# Mutations in a minibinder against phosphonoacetate hydrolase

The target was phosphonoacetate hydrolase from Rhodobacterales.

Target sequence: MTWGTLMSRAHGMCEFCGGMDDCLPVEVEGAGEILVCAICDSDPPVEHWRCLESAARSEVPEVQVAVWRKLGEIEAPWAEKIRSGMALSPEAQALV

Starting binder sequence: GHPHSPEEVLEAIKEMIEENMRTAPIRVKRAEKRTGESREEVIKNLIINMLYSLRHLIHVLLN

In silico complex, binder last:
Amino acid sequence: MTWGTLMSRAHGMCEFCGGMDDCLPVEVEGAGEILVCAICDSDPPVEHWRCLESAARSEVPEVQVAVWRKLGEIEAPWAEKIRSGMALSPEAQALV
Amino acid sequence: GHPHSPEEVLEAIKEMIEENMRTAPIRVKRAEKRTGESREEVIKNLIINMLYSLRHLIHVLLN
């Protein structure tokens, strides 16, 4: 099912930060689901999202869309730098 | 250094399972709310989450 397949793809780790604290499926509008830990799902401080530097290199379209959108919500030079360096797959490009 | 002894690994596993069981009601409620899935499906999937966590713990302790 979606949860089990998601855990396998994500290796049991948050697809934003790599953490393992109570990870659950989270819908990415139009793209599908990603696995997200309780910390990333808790509306954390803006500085938390510096962790997306690693996640921005994901080849998974759903993750790419989620990271792209999250960085787009952040008005900071570091977020713009990460976002501009992303290499979106054709699937992700169609959704952003 | 040196990997943890088998006894230390077993004790760490026991502690993780005990903590998982203690926090299970809270984590089930969050998962039900977040996913909208039945309690039965949520419990099944949370067991799978715990298995991934155990695999990671064992990997860390042996390396």

All structures and binding effects described here were predicted by computation, and none was measured experimentally.

Trial 1. H2Q+N49R was predicted to diminish binding sharply relative to the starting design, which remained the parent. On binder helix 2, N49 had hydrogen-bonded to target W3 and the C23 backbone while touching M7; the binder's loop residue H2 had no lasting contact. The variant could not be placed reliably on the target. Arginine may have been too long or too charged for position 49.

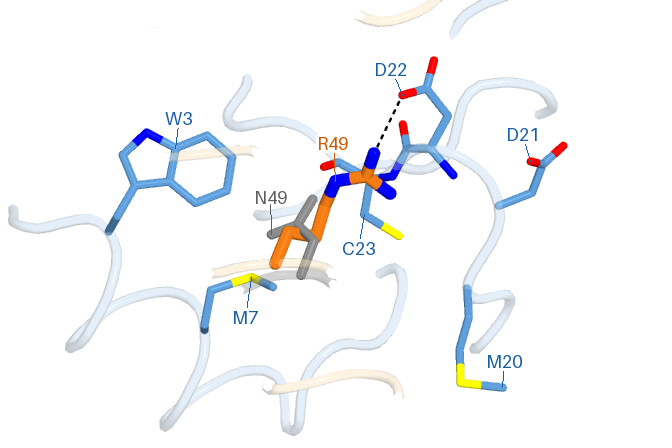
N49R beside target W3, M7 and C23, with the old side chain gray, the new one orange and target residues blue. Dashes in these pictures mark polar contacts in a single prediction; the text counts only contacts that most of the models share.

Trial 2. With N45Q+R55K, predicted affinity rose, and the variant became the parent. On binder helix 2, Q45 lay against target W3 as asparagine had, while K55 gave up a marginal contact with target H11. The longer amide may have fitted the indole better, but the contacts offered no clear explanation.

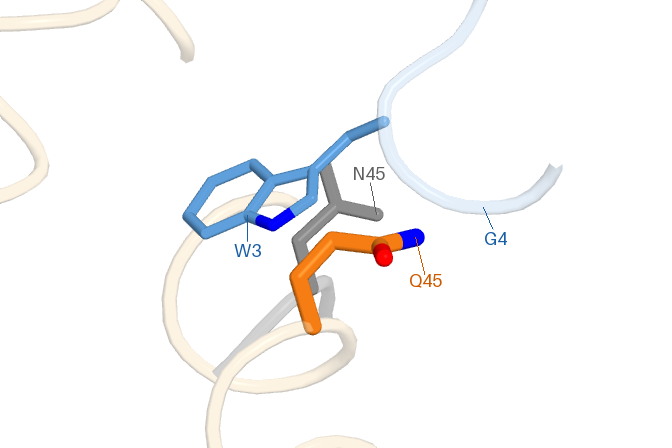
N45Q with target W3 and G4.

Trial 3. V42W+Q45G was expected to be a much weaker binder than the parent. Both helix 2 residues had faced target W3, Q45 closely and V42 only glancingly, and no dependable complex emerged. Glycine removed a contacting side chain and could have loosened the helix, while tryptophan may have crowded the site.

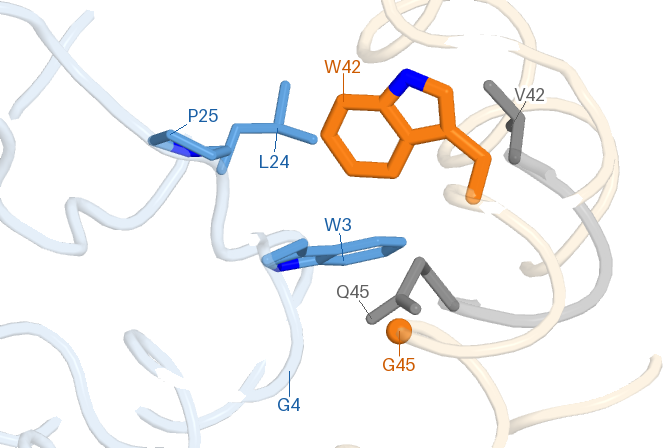
V42W+Q45G near target W3, L24 and P25.

Trial 4. Predicted binding was greatly reduced by N49A+Y52V. In the parent's helix 2, N49 touched target M7 and hydrogen-bonded to the C23 backbone, while Y52 covered target M7, H11 and G12. The variant's placement was uncertain, but two smaller side chains probably could not span that surface.

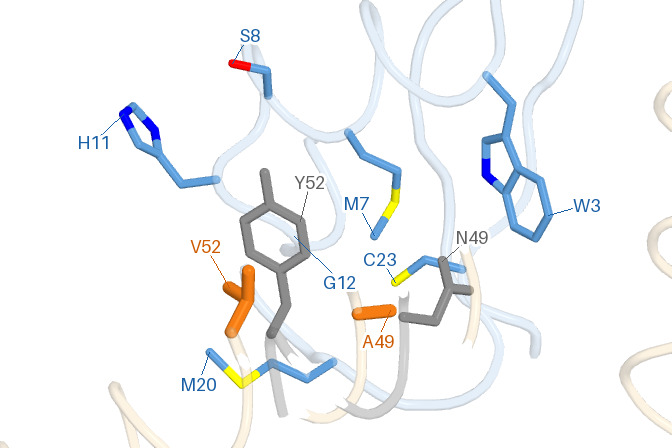
N49A+Y52V with target M7, H11, G12 and C23.

Trial 5. Predicted affinity fell steeply with R27K+L46Y. Binder R27, on helix 1, had rested against target D22, and binder L46, on helix 2, against target W3. No trustworthy arrangement was found. Lysine preserved the charge, so the lost guanidinium shape or the bulkier, more polar tyrosine could have been responsible.

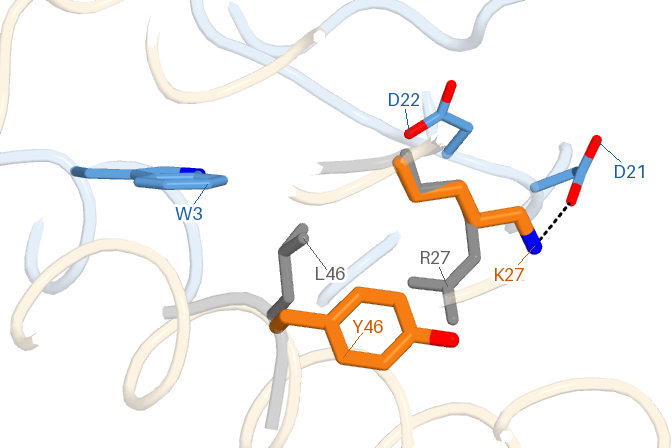
R27K+L46Y alongside target W3, D21 and D22.

Trial 6. A31S+Q45L was predicted to diminish binding greatly. The binder shifted: L45 met target L24 instead of W3, and S31 on helix 1 only grazed target D22 and L24, whereas alanine had sat against L24. Binder R27 gained a salt bridge to target D22, and binder R34 gained hydrogen bonds to the target backbone at D22 and V36. However, binder R30 lost its hydrogen bond to the D22 backbone and its contacts with target L24 and A38, which may have outweighed those gains.

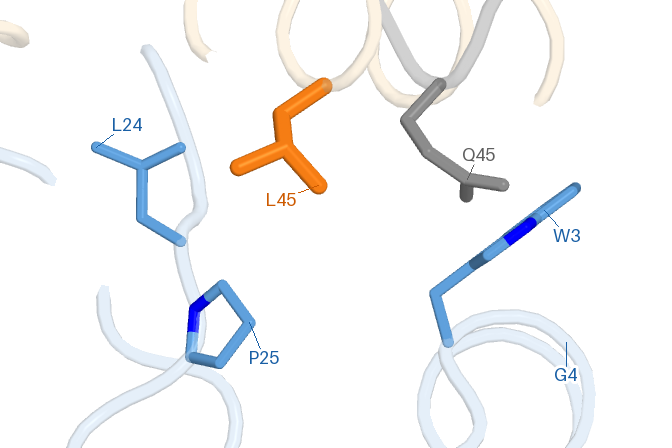
Q45L with target W3, L24 and P25.

Trial 7. For Q45F+Y52Q, predicted binding was far below the parent's. Binder Q45 had contacted target W3, and binder Y52 the target's M7, H11 and G12; the new contacts could not be established. Loss of the broad tyrosine ring was a plausible cause, although phenylalanine at 45 may also have fitted poorly.

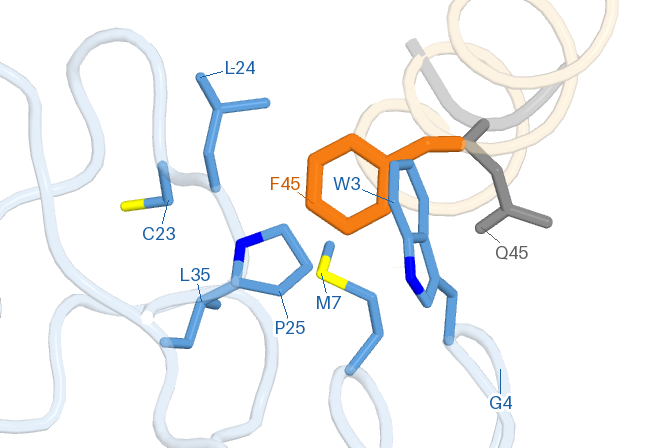
Q45F near target W3, M7 and L24.

Trial 8. R34A+N49Y was expected to be a far weaker binder. R34, on binder helix 1, had leaned on target L24 and formed a salt bridge with D41, a pairing impossible for alanine. Tyrosine put a large ring where binder N49 had met target M7 and C23. With no reliable complex, neither mutation could be singled out.

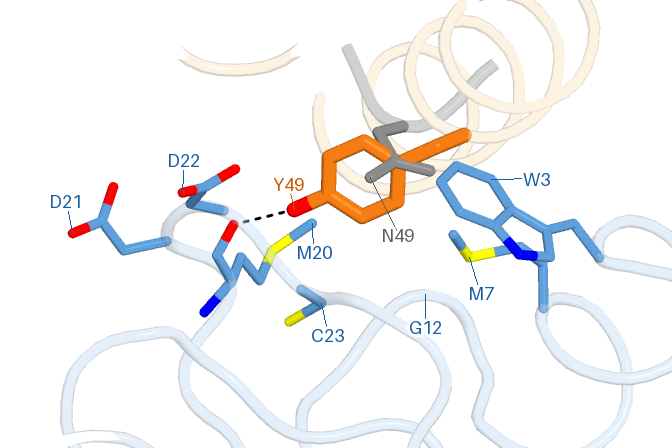
N49Y among target W3, M7, M20 and C23.

Trial 9. R34K+S53I was predicted to boost binding, and both mutations were carried forward. Binder K34 kept the contact with target L24 and the salt bridge to D41. On helix 2, I53 settled against target M20, which serine had scarcely reached, and binder R30 gained packing against target D22. Better nonpolar coverage of the methionine was a likely contributor, though S53I was not tested alone.

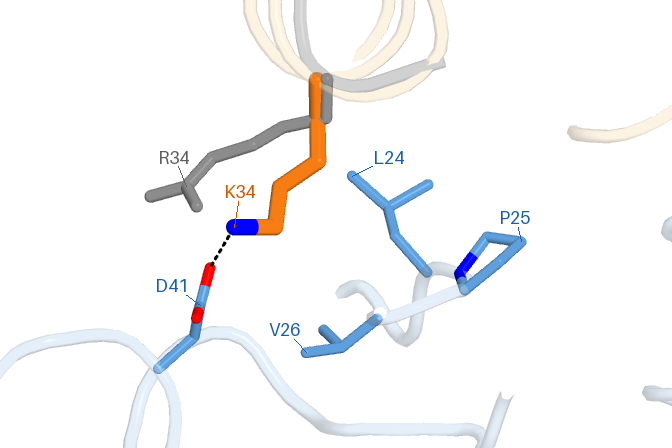
R34K with target L24, V26 and D41.

Trial 10. After R30H+V42I, predicted affinity fell far below that of the new parent. R30, on binder helix 1, had formed salt bridges with target D22 and D41, hydrogen-bonded to the D22 backbone and lain against D22, L24 and A38. Binder V42 had merely brushed target W3. The variant had no convincing binding mode, plausibly because histidine, shorter and mostly neutral, could not bridge the two aspartates.

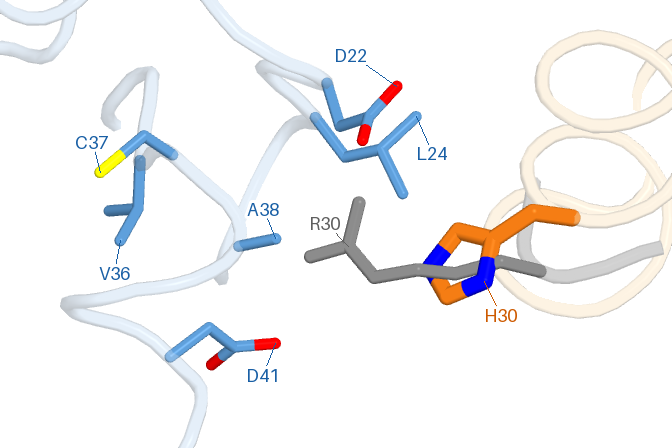
R30H beside target D22, L24, A38 and D41.

Trial 11. Predicted binding was improved by E8Y+N49Q, which became the parent. Position 8, on binder helix 1, made no persistent target contact before or after. Binder Q49 stayed against target M7 but lost the hydrogen bond to the C23 backbone, while binder V42 and loop residue E37 now packed against target W3. That hydrogen bond was evidently dispensable, and fuller enclosure of W3 may have compensated. An indirect effect of Y8 could not be excluded.

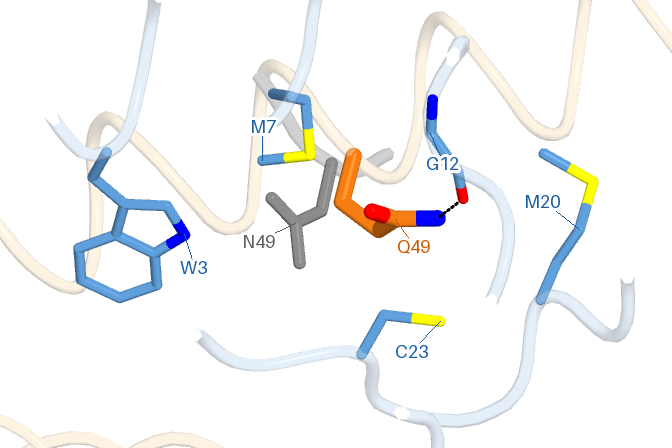
N49Q with target W3, M7 and C23.

Trial 12. K34H+Y52Q greatly reduced predicted binding. Binder K34 had paired with target D41 and touched L24, while binder Y52 had spanned target M7, H11 and G12. Although the new geometry was unresolved, the variant gave up both a dependable positive charge and the tyrosine ring, and either loss could have mattered.

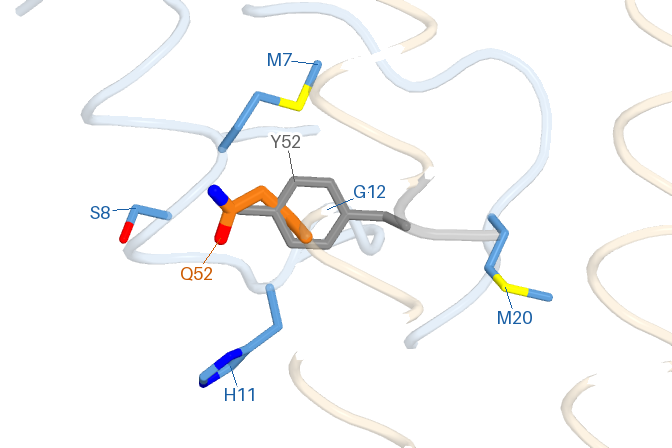
Y52Q near target M7, H11 and G12.

Trial 13. The R30H+Q45I variant was expected to be a much weaker binder. It replaced the arginine linking target D22 and D41 and the glutamine next to target W3, and could not be positioned with confidence. A second large drop with histidine strengthened the case for binder R30, although each came with another mutation.

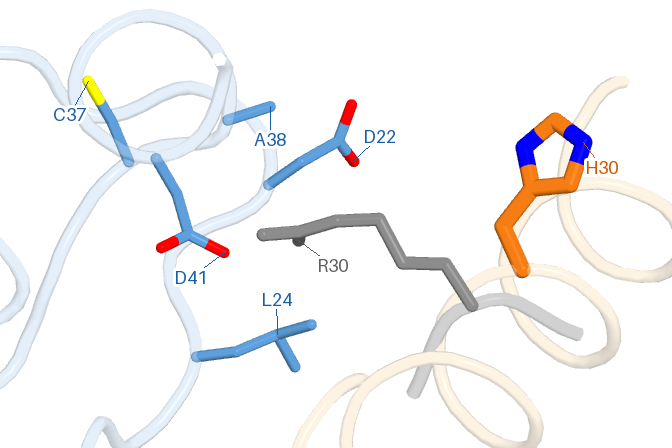
R30H with target D22, C37, A38 and D41.

Trial 14. With K34I+T35W, predicted affinity fell sharply. In the parent's helix 1, K34 met target L24 and D41, and T35 touched target W3. The variant gave no credible complex. Isoleucine could not retain the salt bridge, and tryptophan may have been too large for the space threonine had filled.

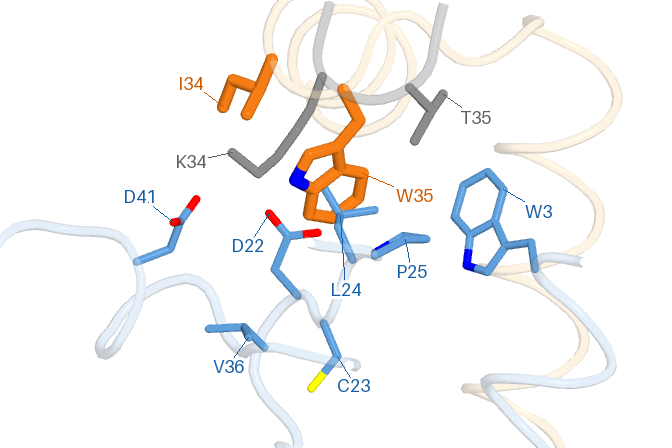
K34I+T35W overlaid on the parent's pose, with target W3, L24 and D41.

Trial 15. T35V+Q45K was predicted to diminish binding severely. Both binder residues had flanked target W3, and where their replacements sat was uncertain. Valine removed a hydroxyl with little change in size, while lysine introduced a charge near the indole. The parent's contacts did not explain so large a drop.

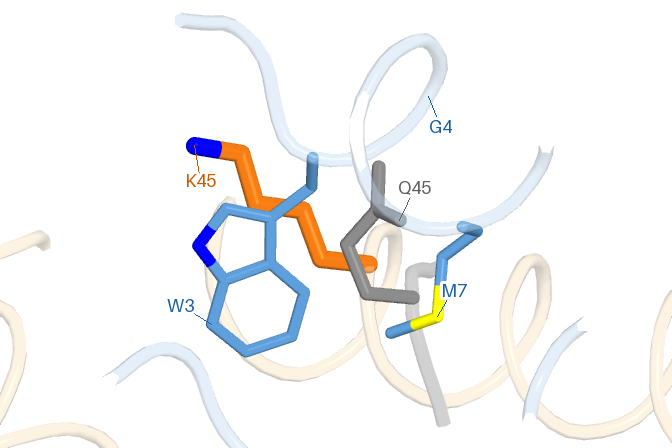
Q45K beside target W3, G4 and M7.

Trial 16. K34W+V42F left predicted binding much reduced, and the parent was retained. Binder K34 had engaged target L24 and D41, and binder V42 had adjoined target W3. No reliable placement was obtained; loss of the salt bridge and crowding by two aromatic side chains were both possible causes.

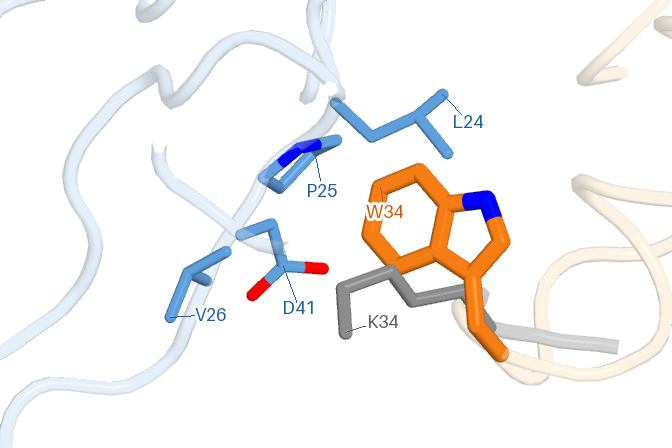
K34W superimposed on the parent's pose, with target L24, V26 and D41.

The best design came from trial 11 and carried E8Y+R34K+N45Q+N49Q+S53I+R55K. It was expected to be a far stronger binder than the starting design, and its interface was modelled with confidence.

Final binder sequence: GHPHSPEYVLEAIKEMIEENMRTAPIRVKRAEKKTGESREEVIKQLIIQMLYILKHLIHVLLN

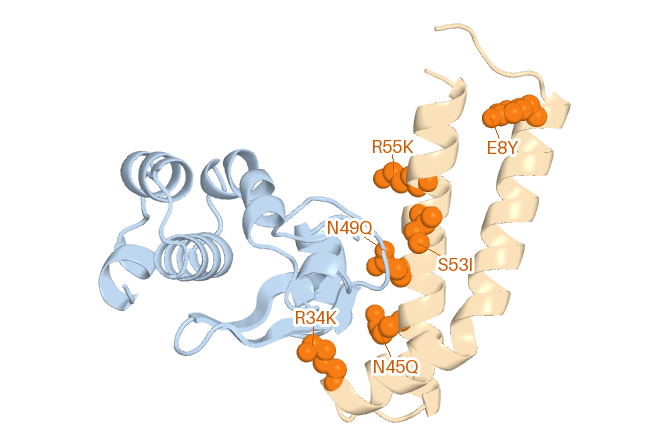
The final complex, with the target pale blue, the binder pale orange and side chains that differ from the start as orange spheres.

On binder helix 1, the predictions favored long, positively charged side chains facing the target's acidic patch: arginine at 30 to reach target D22 and D41, and lysine or arginine at 34 to pair with D41. Both also lay against target L24, as did the binder's small A31, while binder R27 rested on target D22.

Around target W3, the favored binder residues were nonaromatic and of moderate size: T35, E37, V42 and Q45. Farther along helix 2, the predictions favored an amide at 49 against target M7, tyrosine at 52 across target M7, H11 and G12, and isoleucine at 53 joining binder H56 on target M20.

The predictions argued against removing the charge at binder position 30 or 34, shrinking Y52, or introducing large aromatics at 35, 42, 45, 46 or 49. Variants with glycine, lysine or a hydrophobic residue at 45 also fared poorly. Because mutations always came in pairs, these preferences remained inferences about individual positions. Overall, the predicted gains came with modest changes at the interface that kept its salt bridges and preserved or extended its packing.